Mutational analysis of a minibinder against a secreted Mycobacterium protein

The target is a secreted protein from Mycobacterium, or possibly one domain of it: MRSVRTLTTATLVAATAFGGLGAAATAGATTKEEVAVNGTFRATSIGDWAQRNDQYFEEPTVVQTWTISSTCDTFQECHGTVTSDLGWTAPLYMSDGQMWKVKHEVPNWERCEDGTAFTGQQTFYFYPVNEYGGYQLGSSTFAGKDKTVGPSGACGQNQWLDIAMPLRLDKLS

The starting design is a helical minibinder of 76 residues: REERRRRLKRRQFEEFEELVENIDDEEEQFKAFRKLSEKFKKELDDEEEKKNLDVVVAQIAHKKEDYFEEIRRRRR

Folding the sequences together gives this model.
């Protein structure tokens, strides 16, 4: 085998030329470790495209730095934690192989005209995307939604307040 | 001026709404959204705003929890 050591090297070179064994071994995020979301992200809730109760209503854009830690039991089931530089921490999960979710409460989310504040129930949804918006496992960019809902009866209104914004995550590290 | 930017964004949103209301086929709707998004990118000077439009189009492509979903349901 020492005399065929160059054959092994030549095989690797030939495989590289045809996008061979090395390329096959690096095909996307095919392991459950690559499905897991970990690292520091810039989370942008895009206020320019926000809606209130399904009608266009511009909101302030919210930018957060998230630290995400997760592990996956399977390619379709993962769990973890998000910690935001805004001071909240919440569970993170994915149970359908694609969509990640984070749910938490937002104290003093919005105020009535009389100054009374109420709590919002916030859900972030996100999934990895390529530059064309298609699903792309292993991407450093995510697209999704930031939706927060207030209670029925807040401010004397039967209809609850619903604020939805497109969400973008960009991996920082 | 900020008022000019607000009017631009409202118009862009209204044009997306019209696509949802007027196109039934999901594949055609997505293609129209991408085409309209490219037009809107030319109206923007900020690269971050252009990236944000890509996020809006991505949400439509996945048809999961996108913020245009209620508009589609309203269309009957």
């Amino acid at each position: 085998m020492r005399s065929v050591r160059t054959l092994t090297t030549a095989t690797l070179v030939a495989a590289t030329a045809f996008g061979g064994l090395g390329a096959a071994a690096t095909a996307g995020a095919t392991t459950k470790e690559e499905v897991a979301v970990n690292g520091t992200f810039r989370a942008t809730s895009i206020g320019d495209w926000a809606q209130r109760n399904d009608q266009y209503f511009e909101e302030p854009t919210v930018v957060q730095t998230w630290t995400i830690s997760s592990t996956c039991d399977t390619f379709q089931e993962c769990h973890g934690t998000v910690t935001s530089d805004l001071g909240w921490t919440a569970p993170l999960y994915m149970s359908d192989g694609q969509m990640w979710k984070v749910k938490h409460e937002v104290p003093n989310w919005e105020r009535c005209e009389d100054g009374t504040a109420f709590t919002g129930q916030q859900t972030f949804y996100f999934y990895p995307v390529n530059e064309y918006g298609g699903y792309q496992l292993g991407s450093s960019t995510f697209a999704g939604k930031d939706k927060t809902v207030g209670p029925s009866g807040a401010c004397g209104q039967n209809q609850w307040l619903d604020i939805a914004m497109p969400l973008r995550l960009d991996k920082l590290s | 001026r900020e008022e000019r930017r607000r009017r631009l964004k409202r118009r862009q949103f209204e044009e997306f709404e019209e696509l949802v209301e007027n196109i039934d086929d999901e594949e055609e709707q997505f293609k129209a959204f991408r085409k309209l998004s490219e037009k809107f990118k030319k109206e923007l000077d900020d690269e971050e705003e252009k990236k944000n439009l890509d996020v809006v189009v991505a949400q439509i492509a996945h048809k999961k929890e996108d913020y245009f979903e209620e508009i589609r349901r309203r269309r009957r």

The site spans strands and loops of the target. It combines aromatic residues (Trp49, Tyr56, Tyr125, Tyr127), aliphatic surface (Ile46, Ala143, Pro166), acidic loop residues (Asp48, Glu58) and basic strand residues (Arg42, Lys145, Arg168). The starting binder meets it with helices 1 and 3.

All structures and binding effects here are computed, and only experiments could confirm them. Every mutation is in the binder, and each candidate is built from and compared with the best design so far, the incumbent.

(1) Lysine 9 to arginine, in helix 1, is expected to enhance affinity and is kept. The lysine rests against target Asp48, whereas the arginine forms a salt bridge with it and also reaches target Trp49 and Tyr56. Its flat, charged guanidinium group probably suits a patch that is both acidic and aromatic.

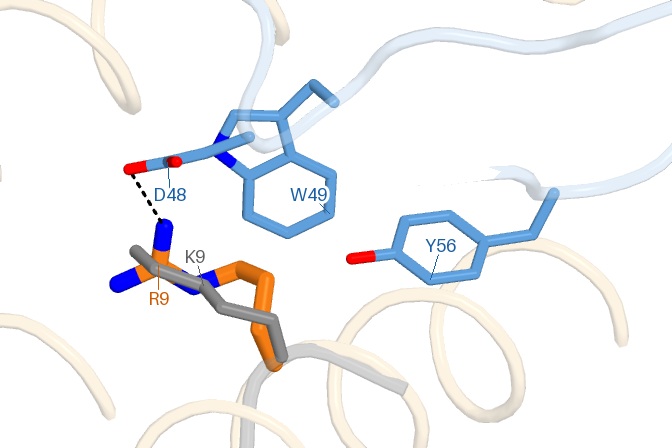
Lysine 9 to arginine beside target Asp48, Trp49 and Tyr56, with the old side chain gray, the new one orange and target residues blue. Dashes in these pictures mark polar contacts in a single prediction; the text goes by what most predictions agree on, which may be fewer bonds.

(2) Glutamine 12 to arginine with valine 55 to threonine scores below the incumbent. Either residue at position 12 only grazes target Trp49. In helix 3, the more polar Thr55 keeps valine's contacts with target Ile46 and Arg168 but loses Ala143. The binder shifts, and its Arg9 leaves target Trp49. These losses may explain the result, but neither mutation is isolated.

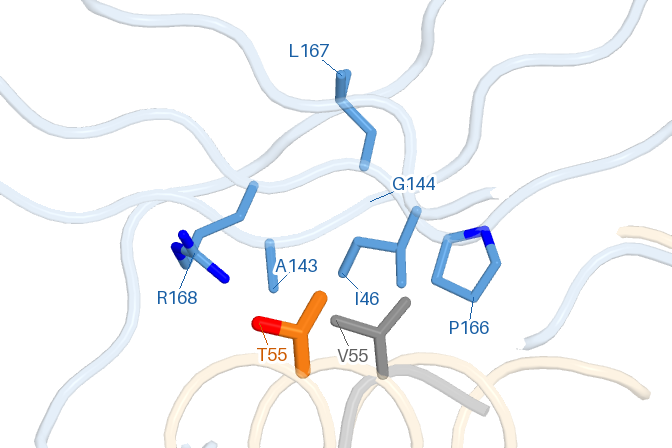
Valine 55 to threonine near target Ile46, Ala143, Pro166 and Arg168.

(3) Arginine 6 to lysine with arginine 74 to asparagine is expected to hurt. Lys6 still touches target Glu58 but lacks the arginine's salt bridge, and Asn74 gives up a bridge to target Asp54. Binder Tyr67 also loses contacts. Poorer charge pairing with the acidic loops is a likely cause.

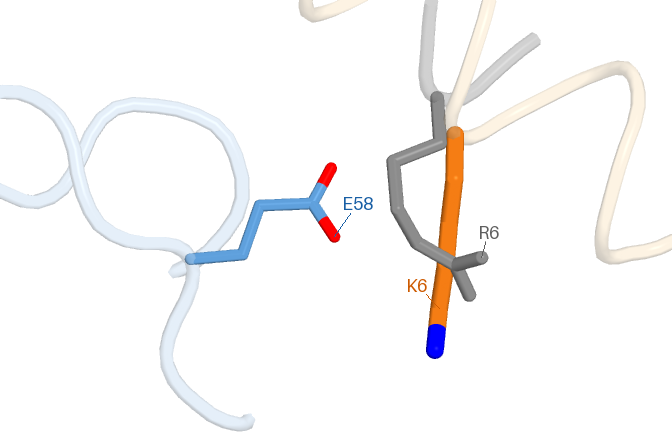
Arginine 6 to lysine beside target Glu58.

(4) A candidate combining arginine 10 to lysine, valine 55 to threonine, histidine 62 to leucine and glutamate 65 to valine comes out ahead in the prediction and becomes the incumbent. Positions 10 and 55 keep their partners. Leu62 retains target Tyr127 but loses histidine's contacts with target Gln98 and Tyr135. Val65 holds target Met99 and Tyr125, as the glutamate does, and adds Tyr127, Gly144 and Lys145. Nonpolar side chains plausibly fit this methionine and tyrosine surface better, though no single mutation can be credited.

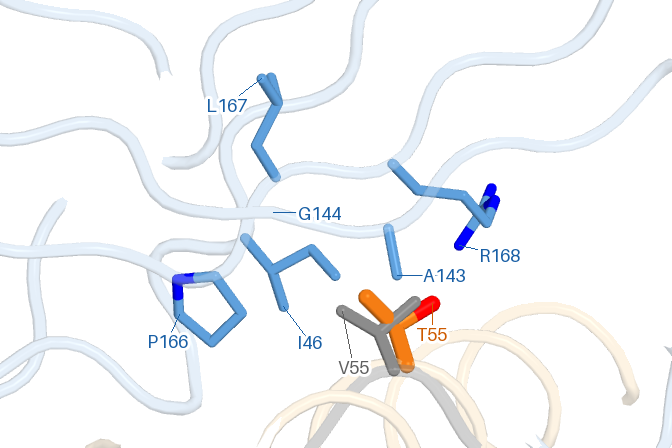
Valine 55 to threonine among target Ile46, Ala143, Leu167 and Arg168.

(5) Glutamate 69 to alanine with arginine 76 to glutamine is expected to reduce affinity. Neither position has a steady target partner before or after, and elsewhere binder Val65 loses target Gly144. The contacts do not clearly explain the result.

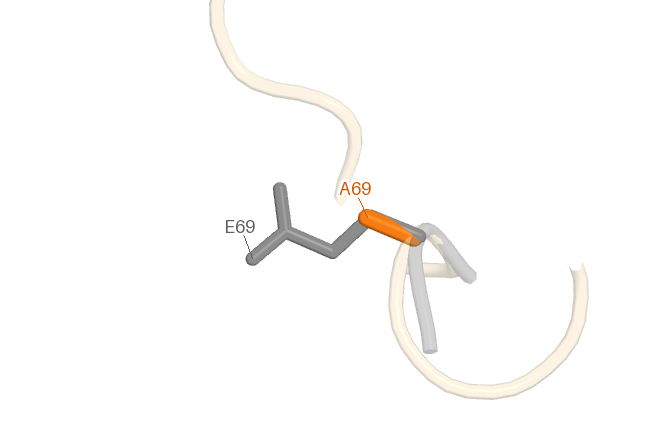
Glutamate 69 to alanine, with no target residue near enough to draw.

(6) Aspartate 54 to serine with arginine 76 to glutamine scores far below the incumbent. Neither position consistently touches the target in either design. The binder nevertheless moves, losing packing against target Gly144, Lys145 and Asp54 from the far end of helix 3, which suggests an indirect effect.

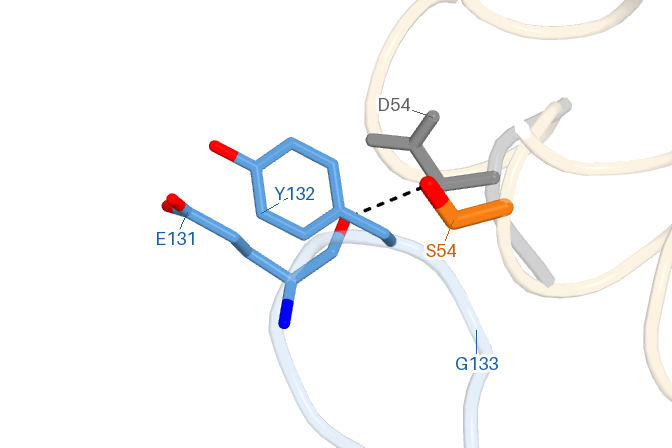
Aspartate 54 to serine near target Glu131, Tyr132 and Gly133.

(7) Glutamate 49 to aspartate, threonine 55 to valine, glutamine 59 to alanine and valine 65 to glutamate are together expected to reduce affinity sharply. Position 49 remains near the like charge of target Asp48, and position 55 keeps its partners. Ala59 retains target Pro166 but loses a hydrogen bond to the Gly144 backbone, while Glu65 abandons all of valine's packing. The binder shifts and loses polar links to target Arg168. Returning a charge to the largely nonpolar patch around target Tyr125 may contribute.

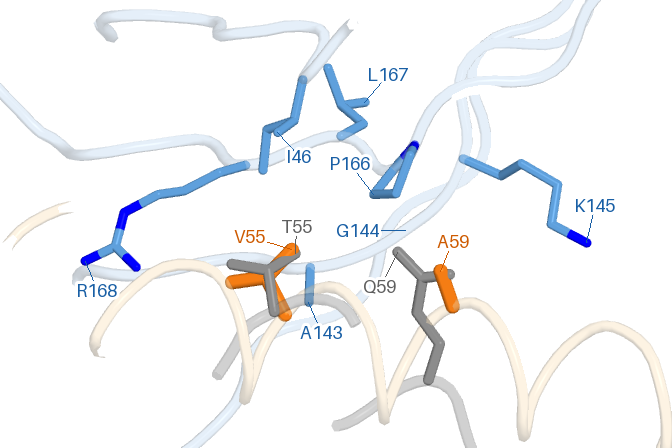
Threonine 55 to valine and glutamine 59 to alanine near target Ile46, Gly144, Pro166 and Arg168.

(8) Arginine 34 to glutamine, lysine 51 to arginine and glutamine 59 to alanine together score above the incumbent and are carried forward. In helix 2, Gln34 replaces packing against target Tyr132 with a hydrogen bond to its backbone. Arg51 stays against target Arg168, despite their like charges, and gains a salt bridge to target Asp170. Ala59 again loses target Gly144. As the binder repositions, its Arg9 gains polar bonds to target Asp48, Tyr56 and Glu58. The new bonds apparently outweigh the losses.

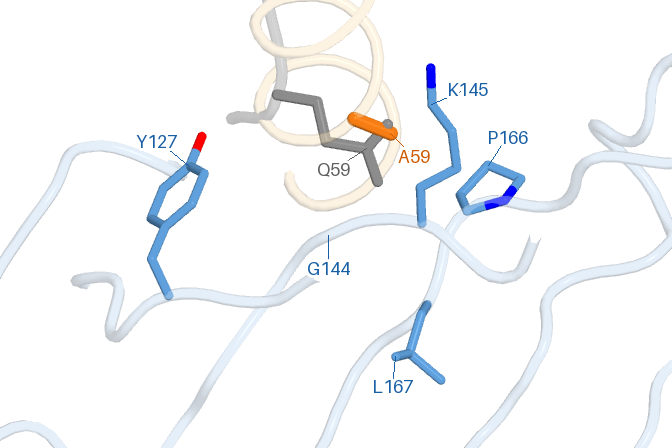
Glutamine 59 to alanine near target Tyr127, Gly144 and Pro166.

(9) Phenylalanine 13 to isoleucine with phenylalanine 30 to aspartate comes out behind in the prediction. Ile13 keeps target Gln51 and Tyr56 and adds Trp49, but the binder moves and its Gln12 and Phe16 leave that tryptophan. Asp30 loses the phenylalanine's contact with target Gly133 and Gly134. A ring probably covers exposed glycine backbone better than a carboxylate does, although either mutation could be responsible.

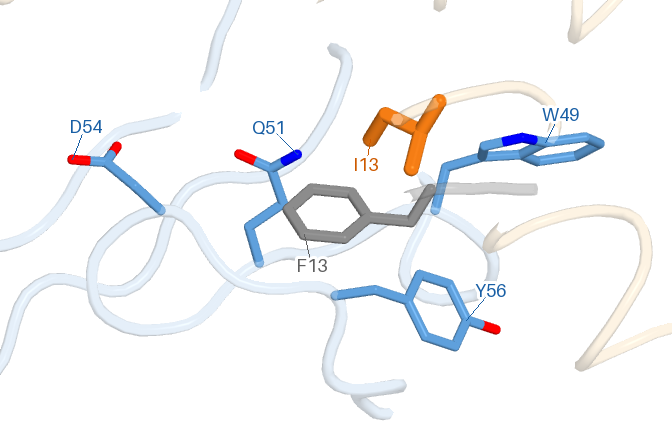
Phenylalanine 13 to isoleucine beside target Trp49, Gln51, Asp54 and Tyr56.

(10) Arginine 74 to leucine is expected to hurt. In the incumbent, this helix 3 arginine lies against target Trp160, whereas leucine finds no stable partner. Binder Arg51 also loses target Arg168 and Asp170. A long cationic side chain may engage the tryptophan ring where a shorter hydrophobe cannot.

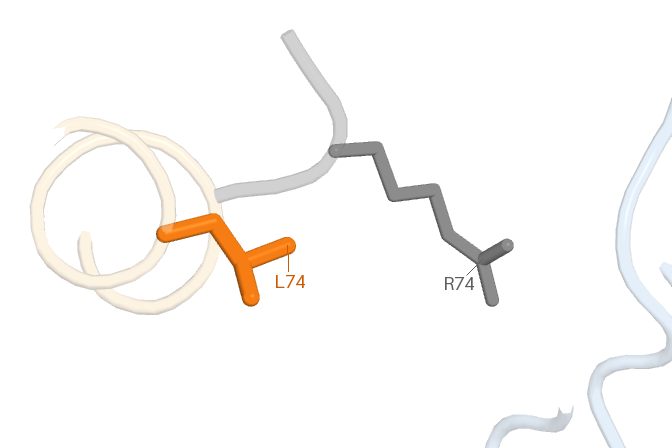
Arginine 74 to leucine, with the old binder overlaid on the new pose and no target residue near enough to draw.

(11) Glutamine 12 to arginine with aspartate 54 to serine is expected to help, and this candidate becomes the incumbent. Arg12 touches target Trp49 more lightly than the glutamine does. Ser54 keeps the aspartate's contact with target Tyr132 and adds a hydrogen bond to the Glu131 backbone, which binder Lys41 now bonds to as well. A small neutral hydroxyl may suit this acidic loop. Both mutations appear in earlier losing candidates, so context seems to matter: unlike in candidate 6, position 54 starts out touching the loop.

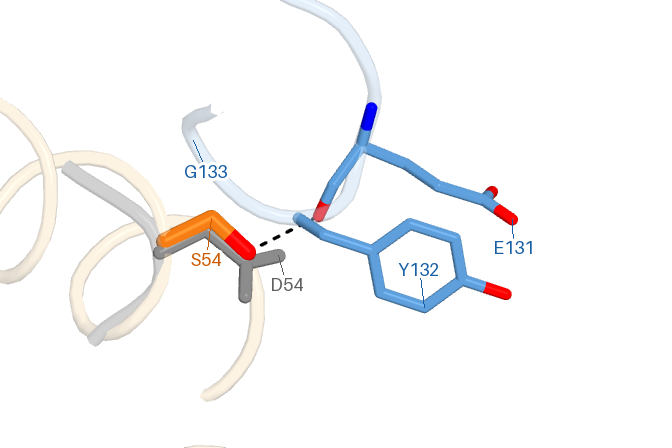
Aspartate 54 to serine beside target Glu131, Tyr132 and Gly133.

(12) A candidate with arginine 9 to tyrosine, lysine 10 to glutamine, arginine 51 to glutamine and asparagine 52 to histidine comes out far behind in the prediction. It cannot be placed reliably, so its contacts are unknown. The replaced residues supply salt bridges to target Glu58 and Asp170, packing against Tyr56 and a hydrogen bond to Arg168. Removing them together probably loosens both helix 1 and helix 3 from the target.

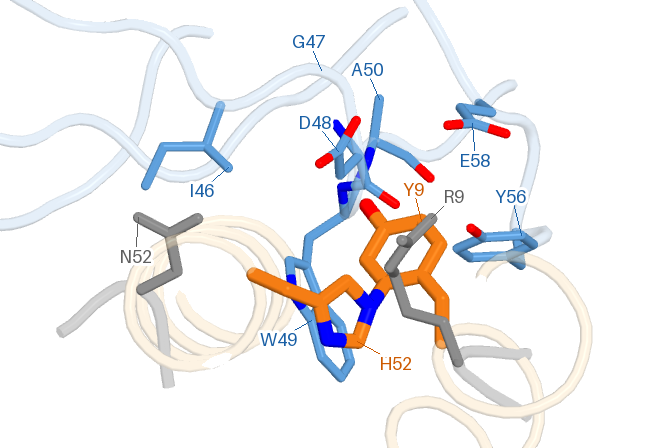
Arginine 9 to tyrosine and asparagine 52 to histidine, overlaid on the incumbent's pose near target Ile46, Asp48, Trp49, Tyr56 and Glu58.

(13) Alanine 61 to leucine, in helix 3, scores far below the incumbent. Alanine only brushes target Tyr127, and leucine adds just a glancing contact with target Gly133. Meanwhile binder Gln34 and Lys41 lose their hydrogen bonds to the target's Tyr132 and Glu131 backbone, and binder Ser54 no longer rests against Tyr132. The extra bulk may push the binder away from this loop.

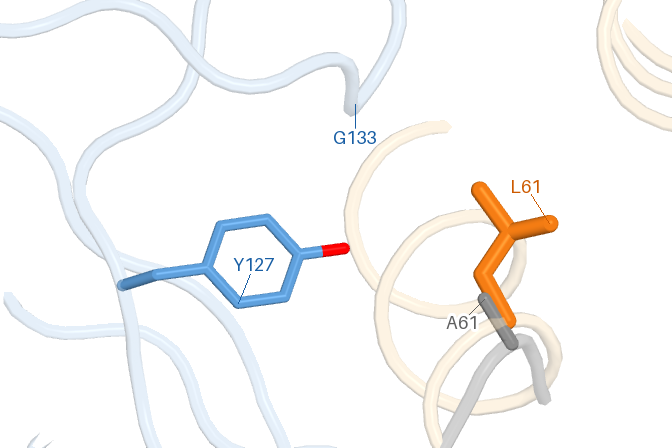
Alanine 61 to leucine near target Tyr127 and Gly133.

(14) Arginine 6 to leucine, arginine 9 to glutamate, arginine 12 to isoleucine and phenylalanine 16 to isoleucine are together expected to reduce affinity greatly. No dependable binding arrangement emerges. In the incumbent, Arg6 and Arg9 both pair with target Glu58, and Phe16 lies against target Trp49. Stripping positive charge from helix 1 and introducing a negative one likely conflicts with the acidic loops.

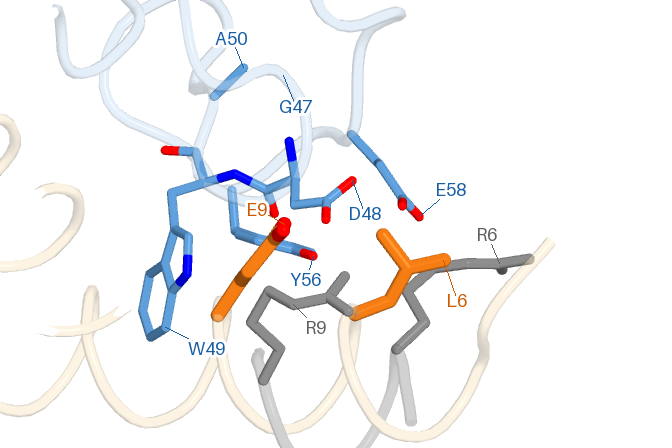
Arginine 9 to glutamate and arginine 6 to leucine, overlaid on the incumbent's pose near target Asp48, Trp49, Tyr56 and Glu58.

(15) Arginine 51 to lysine, asparagine 52 to methionine and leucine 53 to tyrosine are together expected to hurt considerably, and the candidate's placement is uncertain. In the incumbent, these positions respectively pair with target Asp170, hydrogen-bond to Arg168 and contact Trp49. Earlier incumbents tolerate Lys51, so the lost amide at 52 and the added bulk at 53 are the likelier causes.

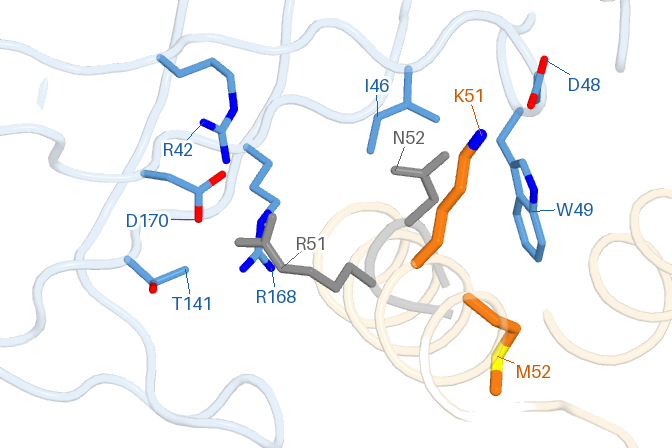
Arginine 51 to lysine and asparagine 52 to methionine near target Arg42, Ile46, Arg168 and Asp170.

(16) Glutamate 21 to lysine, leucine 44 to valine, isoleucine 60 to arginine and leucine 62 to glutamate together score far below the incumbent, with no reliable placement. Of the replaced residues, only Leu62 steadily contacts the target, at Met99, Tyr125, Tyr127, Gly144 and Lys145. Burying a carboxylate there is probably costly, and the other mutations might disturb the binder's own fold.

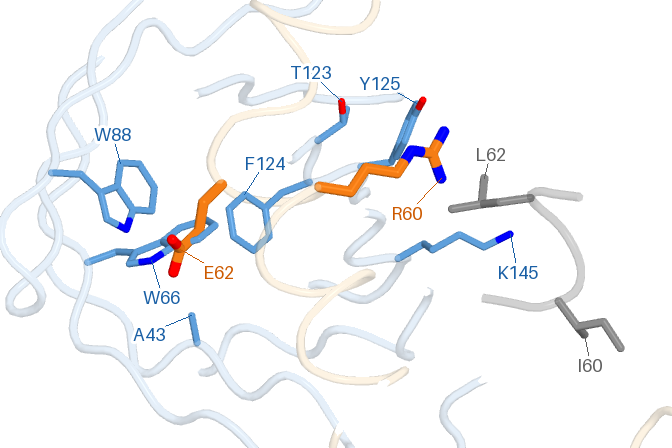
Leucine 62 to glutamate and isoleucine 60 to arginine, overlaid on the incumbent's pose with target residues including Phe124, Tyr125 and Lys145.

The best design is candidate 11, which also carries the mutations of candidates 1, 4 and 8. It scores far above the starting design, and its interface is predicted with confidence.

Its sequence is: REERRRRLRKRRFEEFEELVENIDDEEEQFKAFQKLSEKFKKELDDEEEKRNLSTVVAAIALKKVDYFEEIRRRRR

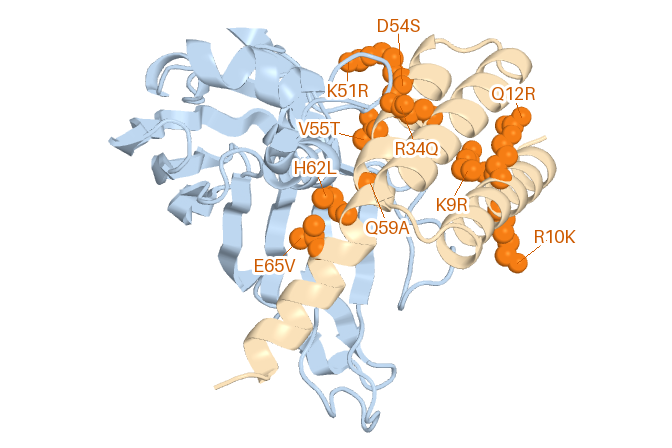
The final complex, with the target pale blue, the binder pale orange and side chains that differ from the start as orange spheres.

Against this target, the predictions favor a basic and aromatic face on binder helix 1. Arginines at 6 and 9 pair with target Glu58, and phenylalanines at 13 and 16 cover target Trp49. On helix 3, they favor polar Glu48, Asn52 and Thr55 around target Arg168, arginine at 51 to reach target Asp170, leucine at 53 against target Trp49, and leucine at 62 on target Met99, Tyr125 and Tyr127. The target's Glu131 and Tyr132 backbone is best met by hydrogen-bonding side chains at binder positions 34, 41 and 54, with a small residue at 61.

The predictions disfavor added bulk at 61 and loss of the arginine at 74, each seen in a single mutation. Less directly, from combined mutations, they disfavor acidic residues at 9, 30, 62 and 65, and the replacement of binder Arg6 or Asn52.